A phenylalanine on one of the target's helices stood out at this site, with side chains from two binder helices gathered around it. The target was the UmuC domain of the DNA repair protein Rev1 from Schizosaccharomyces pombe, and the binder was a three-helix miniprotein of 69 residues. All structures and binding outcomes here were computed, with no experiment behind them.

Target sequence: LLHVDFDCFFASVSTRFSHELRLKPVAVAHGIKNSEIASCNYEARKFGIKNGMYVGTAKNLCPSLRVVDYDFGAYESVSREFYTILVNTLHDYIKVISIDEALLDITSSVSSFQDCFEIAESIRSQVREKTNCEVSVGIGPNVLLARLALRKAKPHNVYSLSIENVFDVLSPLSVQDLPGVG

Starting binder sequence: DSDDDEEDAANERLAQSAAAAFKKFIDAMGELLGPRNKSFLESVLSSIQALPTPKQRAYAYIYFFSGFR

Predicted complex (target, then binder):
Amino acid sequence: LLHVDFDCFFASVSTRFSHELRLKPVAVAHGIKNSEIASCNYEARKFGIKNGMYVGTAKNLCPSLRVVDYDFGAYESVSREFYTILVNTLHDYIKVISIDEALLDITSSVSSFQDCFEIAESIRSQVREKTNCEVSVGIGPNVLLARLALRKAKPHNVYSLSIENVFDVLSPLSVQDLPGVG
Amino acid sequence: DSDDDEEDAANERLAQSAAAAFKKFIDAMGELLGPRNKSFLESVLSSIQALPTPKQRAYAYIYFFSGFR
């Protein structure tokens, strides 16, 4: 199973044609008082900004934060390209999770994990080329592990989980436990 | 209260914009993936449209569009 999701969908779509904005902290929210952030890029997340955070709070954390309004037409347009790519690439079952997220059962199209990685990277490359947006892909033998792998793949990557390595993903590893004091 | 009226109006415009995009998305999914995915999405639309306030409807569309949940 492949679980495919856009990284920071609203923010990514809104900045897809601006190299400048891609490098700056950006959030998507309504421009009214007490509005909540629906999406923010990874530059914004470096300041501790999160989805659901009020814009006022976010601007206290990051005074230079660029807040852009929603553009649902653009979101639909990018999503249509995304699903068109999936349909043209695969003969297999595609389950729509949301406008920016799909689950793919490619069991009938592949014979190995290497085939899964190749399909995942092909999907990522085509989405990037057609939409200027990035997706991440989680690969797993079931829905749960594919979803966990997706969380590890973000941002802009592919990650695979199996029954054998899921324990390592769930391990509480901290920076203090890492060797390599330098 | 003029601030509450402005927020309601803004949420209504937001919900209407999201609904229009969502209906286009439903039609596209029917064309690309067939009636099962279309029927699922139509049930989601109906559930969102049954929510009583503009803020609830806008928020529900945002959650679905962002994959946030």
């Amino acid at each position: 199973l492949l679980h495919v999701d856009f990284d920071c969908f609203f923010a990514s779509v809104s900045t897809r044609f601006s190299h400048e904005l891609r490098l700056k902290p950006v959030a998507v929210a309504h421009g009214i008082k007490n509005s909540e952030i629906a999406s923010c890029n990874y530059e914004a997340r470096k300041f501790g900004i999160k989805n659901g955070m009020y814009v006022g709070t976010a601007k206290n954390l990051c005074p230079s934060l660029r807040v852009v309004d929603y553009d649902f037409g653009a979101y639909e347009s990018v999503s249509r390209e995304f699903y068109t790519i999936l349909v043209n690439t695969l003969h297999d079952y595609i389950k729509v999770i949301s406008i920016d997220e799909a689950l793919l059962d490619i069991t009938s199209s592949v014979s190995s994990f290497q085939d899964c990685f190749e399909i995942a990277e092909s999907i990522r490359s085509q989405v990037r080329e057609k939409t200027n947006c990035e997706v991440s892909v989680g690969i797993g033998p079931n829905v749960l592990l594919a979803r966990l792998a997706l969380r590890k793949a973000k941002p802009h990557n592919v990650y695979s989980l199996s029954i054998e390595n899921v324990f390592d993903v769930l391990s509480p590893l901290s920076v203090q436990d890492l060797p390599g004091v330098g | 209260d003029s601030d509450d009226d402005e927020e309601d109006a803004a949420n209504e415009r937001l919900a209407q914009s999201a609904a229009a995009a969502f209906k286009k998305f439903i039609d596209a999914m029917g064309e690309l993936l067939g009636p099962r995915n279309k029927s699922f999405l139509e049930s989601v639309l109906s559930s969102i449209q049954a929510l009583p306030t503009p803020k609830q409807r806008a928020y529900a569309y945002i959650y679905f569009f962002s994959g946030f949940r």

That phenylalanine, target F72, was contacted by L14, A18 and A21 from the binder's first helix and by I62 and F65 from its third. Farther along, binder F25, M29, L32 and L33 lay against target Y83, while N37 in the second helix hydrogen-bonded to the backbone of target V96. Each mutant was built on the best design so far, the template, and compared with it. Mutations always refer to the binder.

A18R put a long, charged side chain in place of an alanine resting on target F72. Once it was in the sequence, predicted affinity was lower. The arginine still met F72, as binder Y61 now did, but binder L14 lost its hold on target H30, Y70 and F72. The extra bulk probably disturbed the neighbouring packing.

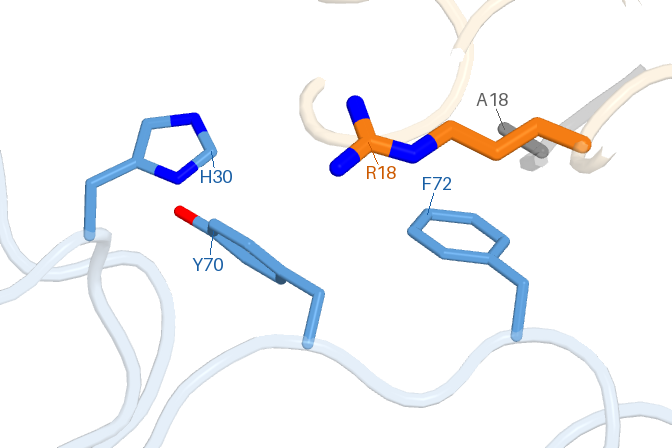
A18R beside target H30, Y70 and F72, with the old side chain in gray, the new one in orange and target residues in blue. Dashes in these pictures mark polar contacts in a single prediction; the text follows the consensus of the predictions, so the two can differ.

L32K replaced a leucine that lay against target Y83. Of the two designs, the better predicted binder was the mutant, which became the template. The lysine only grazed target V87, but the helix's contacts shifted: binder F22 reached target I99 and binder F25 reached R80, while some packing on V96 and V87 disappeared. The gain may have come from this resettling more than from the lysine's own contact.

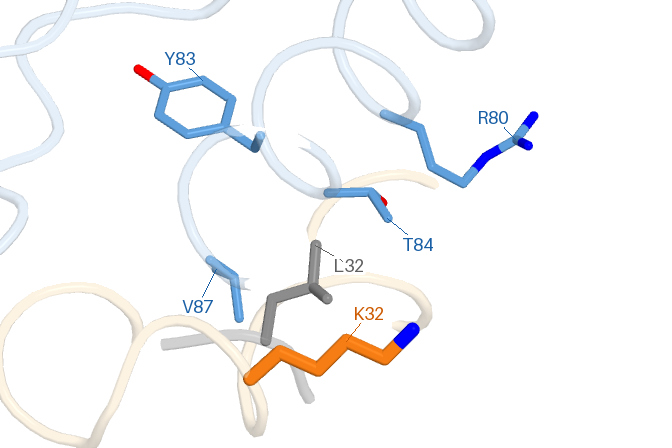
L32K with target R80, Y83, T84 and V87.

K24R changed a lysine that leaned on target E76, close to the like charge of target R80. In short, predicted binding moved in neither direction, and the template kept its lysine. The arginine formed a salt bridge with E76, but it retained the positive charge, and exposed ion pairs often repay little more than the cost of shedding water.

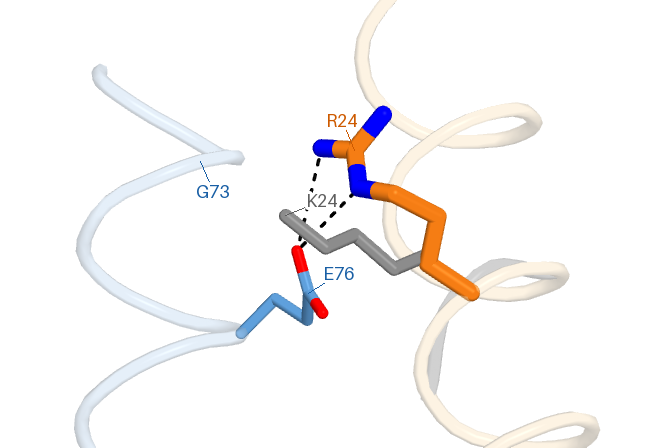
K24R with target G73 and E76.

S17E altered a serine that only brushed target F72. Taken alone, this mutant was expected to bind about as tightly as the template, and it was set aside. The glutamate was just as marginal to the ring, suggesting that its charge could remain in solvent.

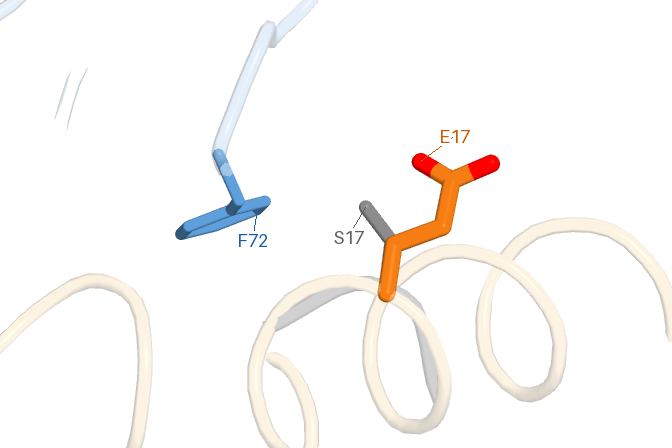
S17E beside target F72.

D1S, F22L and D27S came together. Neither aspartate had a lasting target contact, whereas F22 rested on target I99. The set amounted to an upgrade in predicted binding, and all three were carried forward. The leucine scarcely reached I99, and binder Y59 gained a hydrogen bond to target E36. A smaller residue at 22 or less negative charge might have helped, but their effects could not be separated.

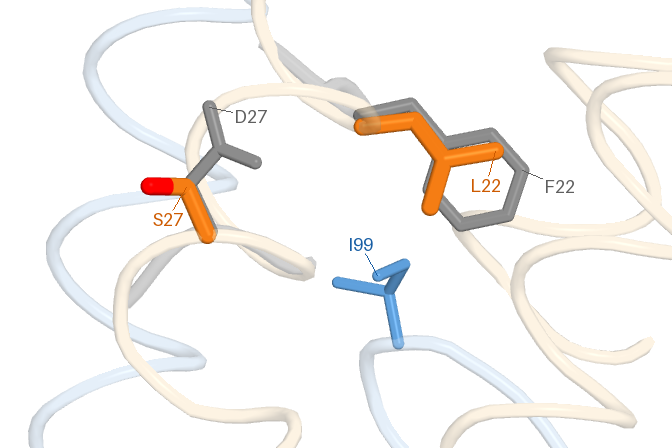
F22L and D27S with target I99.

D5E lengthened an acidic residue near the start of the first helix that made no consistent contact with the target. With this mutation, modelled engagement was preserved, and the template stood. The glutamate found no partner either, as seemed natural for a conservative change away from the interface.

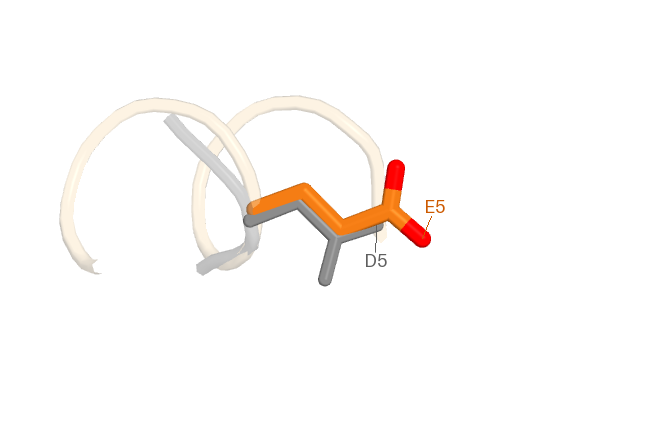
D5E, with no target residue near enough to be drawn.

A18V added two methyl groups to the alanine facing target F72. With valine in the sequence, computed affinity fell. The valine still touched F72 and binder I62 gained contact with the ring, but the hydrogen bond from binder Y59 to target E36 was lost. Even modest branching seemed to change how the helices sat, and valine's weaker preference for helices may have added to the cost.

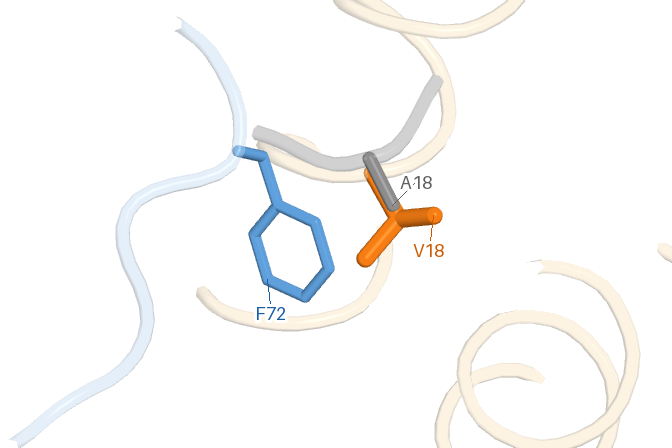
A18V against target F72.

The next mutant combined K24D, L33I and N37D. In the template, K24 lay on target E76, L33 on Y83 and V96, and N37 hydrogen-bonded to the backbone of I94 and V96. Between template and mutant, the prediction favored the template by a wide margin. Binder D24 now set an acid against E76, I33 hardly reached the leucine's partners, and D37 kept the bond to V96 but lost that to I94. Charge repulsion and looser packing were both plausible causes, though no single mutation could be blamed.

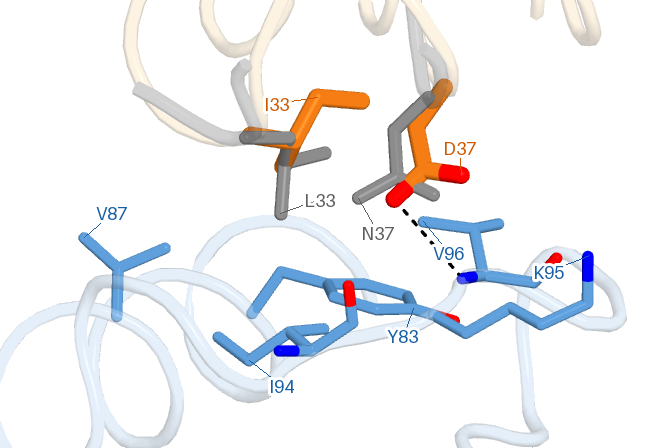
N37D and L33I with target Y83, V87, I94, K95 and V96.

M29S shortened a methionine lying across target R80 and Y83. The net direction for predicted binding was flat, so methionine stayed. The serine barely reached R80, while binder K32 picked up a hydrogen bond to target T84. Either the methionine's packing was worth little or the new bond made up for it.

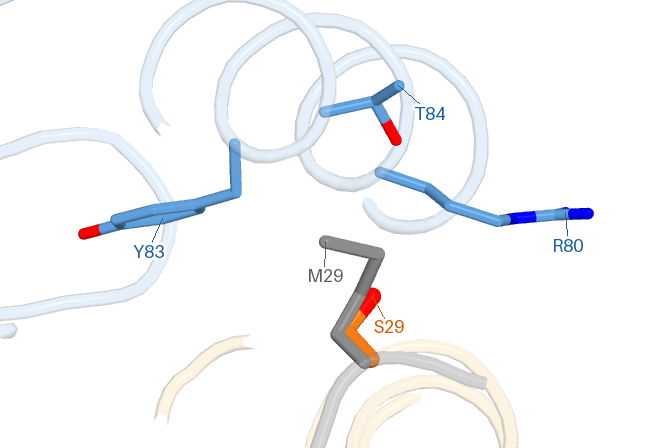
M29S with target R80, Y83 and T84.

A10L, M29Y and F65W enlarged three side chains at once. A10 had skimmed target H30, M29 had covered R80 and Y83, and F65 had nestled among F10, F72, Y75 and I99. As a whole, the mutant was predicted to bind far less tightly than the template. Yet the leucine engaged H30 and I32, the tyrosine met Y83, T84 and V87 with a hydrogen bond to T84, and the tryptophan added E76 to the phenylalanine's partners. The larger rings may have crowded the interface, but the contacts alone did not explain the loss.

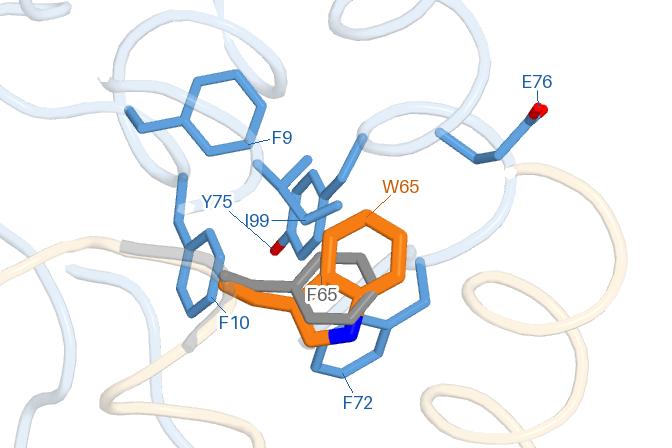
F65W among target F9, F10, F72, Y75, E76 and I99.

L14I, F25Y and K32Q were also made together. L14 had spanned target H30, Y70 and F72, F25 had sat among S79, R80, Y83 and I99, and K32 had grazed V87. This was a large downgrade in modelled binding. The isoleucine lost H30, which took a hydrogen bond from binder R13, the tyrosine traded R80 for E76, and the glutamine stayed peripheral. Branching at 14 or a partly buried hydroxyl at 25 could have been costly, although neither was tested alone.

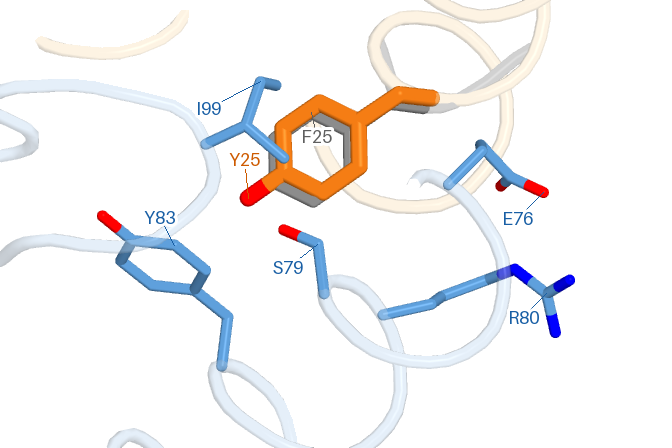
F25Y with target E76, S79, R80, Y83 and I99.

M29F placed a ring where methionine had contacted target R80 and Y83. When the binder took it on, predicted engagement was impaired. Like the earlier tyrosine, the phenylalanine left R80 and lay on Y83, T84 and V87. Since serine had been tolerated, the trouble was probably the fit of a rigid, bulky group at this position.

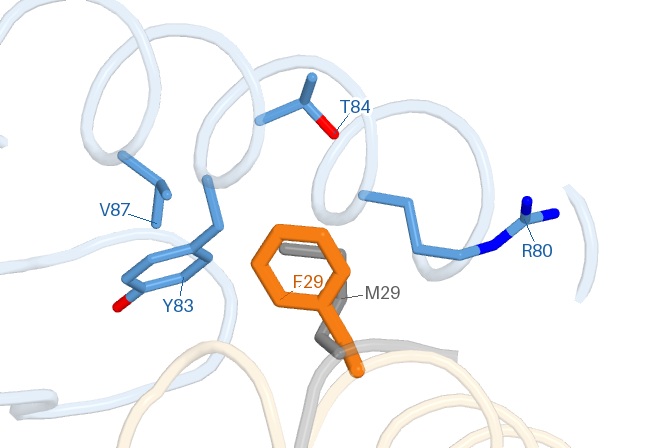
M29F with target R80, Y83, T84 and V87.

A18E introduced an acid at the alanine on target F72. Once glutamate was there, expected affinity was much lower. It remained against F72, but binder I62 lost target F10 and binder F65 lost target Y75. As with arginine and valine, a larger residue apparently disturbed contacts elsewhere, and a carboxylate against an aromatic ring likely made matters worse.

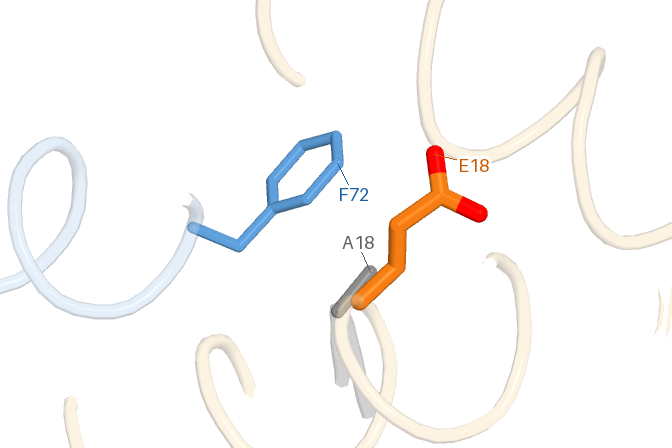
A18E against target F72.

F40R replaced a second-helix phenylalanine that rested on target V96. Neither template nor mutant emerged as the better predicted binder, and the template was retained. The arginine lay along target K95 instead, and binder K32 settled onto target V87. This edge of the interface did not appear to need an aromatic residue.

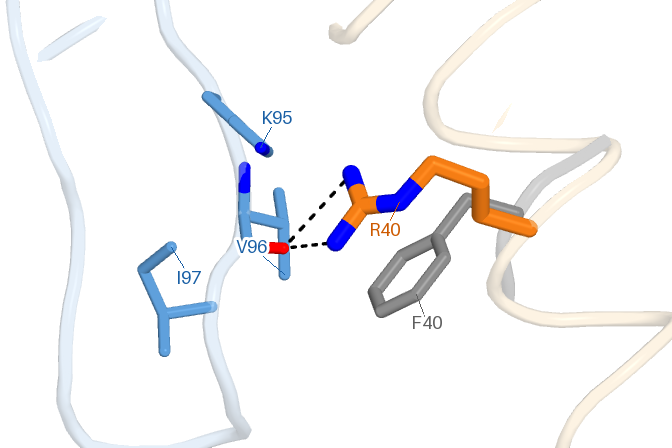
F40R with target K95, V96 and I97.

F64A removed a third-helix ring that covered target S98 and I99, at a position whose backbone hydrogen-bonded to that of I99. In sum, computed binding held level, and the mutation was not kept. The alanine only skimmed both residues and the backbone bond disappeared, while binder K32 again gained V87. Position 64 seemed to contribute less than its contacts suggested.

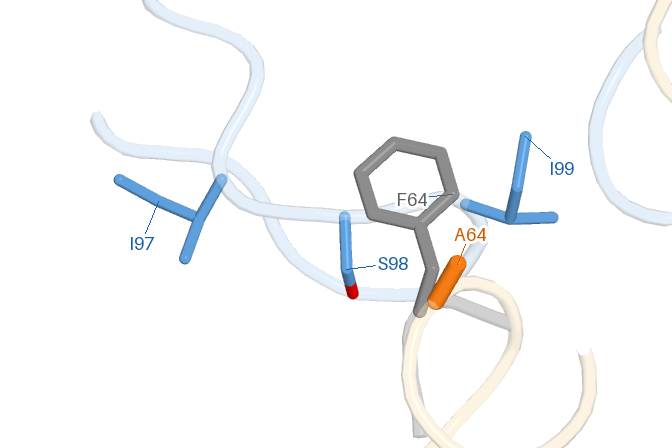
F64A with target I97, S98 and I99.

S66G stripped the side chain from a serine just past the third helix, where it touched target F10. On its own, this mutation was predicted to tighten binding, and the mutant became the template. The glycine made only glancing contact with F10 and D100, but binder R69 gained a hydrogen bond to target S98 and a salt bridge to target D100. Glycine's backbone freedom may have let the tail turn toward these partners.

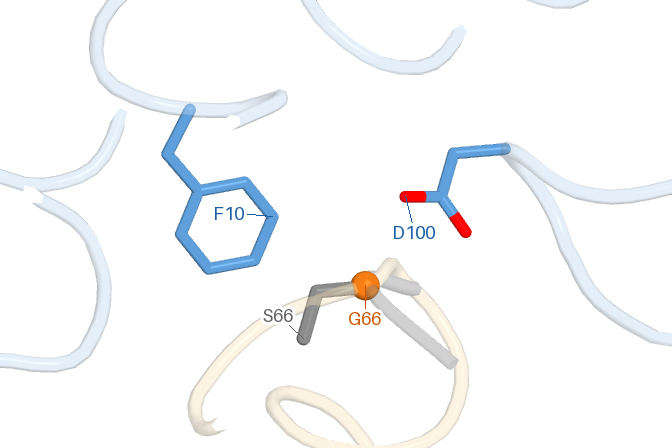
S66G with target F10 and D100.

E7L, N37T and F68Y followed as a set. E7 had lain on target I32, N37 had bonded to the backbone of I94 and V96, and F68 had covered E36, I37, A38 and G52. With all three aboard, predicted engagement was much as before, and none was adopted. The leucine moved to target H30 and S35, the threonine touched V96 without the hydrogen bonds, and the tyrosine kept the phenylalanine's contacts. Binder D3 lost its salt bridge to target K33, and packing on Y83 and V96 thinned. These changes were perhaps minor, or offset one another.

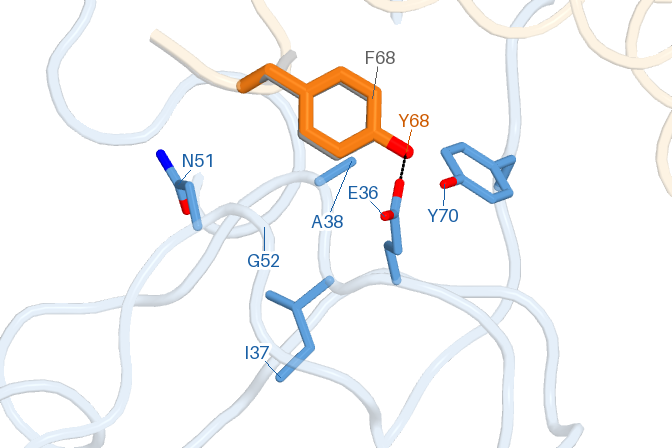
F68Y with target E36, I37, A38, N51, G52 and Y70.

A10W put a large ring in place of an alanine touching target I32. With tryptophan in the sequence, predicted affinity was essentially unchanged, and alanine stayed. The indole lay against target H30 and Y70 and hydrogen-bonded to H30, but binder L14 lost H30 and binder D3 lost its salt bridge to K33. New contacts seemed merely to replace old ones.

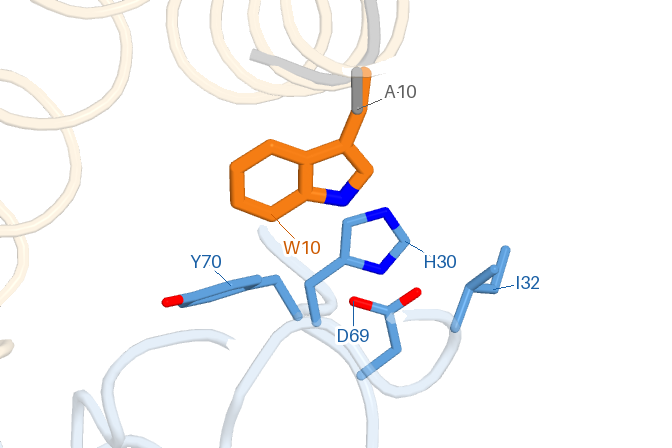
A10W with target H30, I32, D69 and Y70.

The best design of the series therefore carried D1S, F22L, D27S, L32K and S66G. It was predicted to bind far better than the start, and its interface was modelled with confidence.

Final binder sequence: SSDDDEEDAANERLAQSAAAALKKFISAMGEKLGPRNKSFLESVLSSIQALPTPKQRAYAYIYFFGGFR

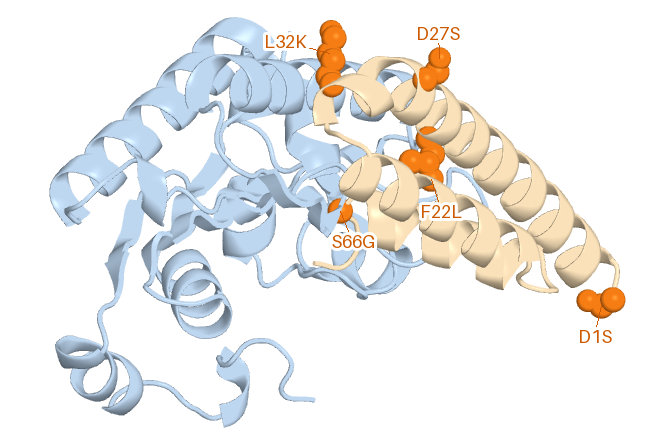
The final complex, with the target in pale blue, the binder in pale orange and side chains that differ from the start as orange spheres.

Overall, the predictions favored a close hydrophobic fit around target F72, supplied by binder L14, A18, A21 and F65, with F25 and L33 extending it toward target Y83. Position 18 gave the clearest lesson: it needed to stay small, since valine, arginine and glutamate all fared worse than alanine. Leucine at 14 and 33 and phenylalanine at 25 and 65 were the safer choices, though their replacements were only seen in combinations. The tail added F68 against target E36 to A38, and it did better with glycine at 66, where binder R69 paired with target D100 and E101.

Near target Y83, the models preferred lysine to leucine at binder position 32, and methionine or serine to an aromatic ring at 29. An acid at 24, facing target E76, remained suspect. Binder positions 5, 10, 17, 40 and 64 tolerated the single substitutions tried. Extra bulk or an added salt bridge did not by itself improve predicted binding, and the favored designs left room for the helices to sit closely on the target's aromatic surface.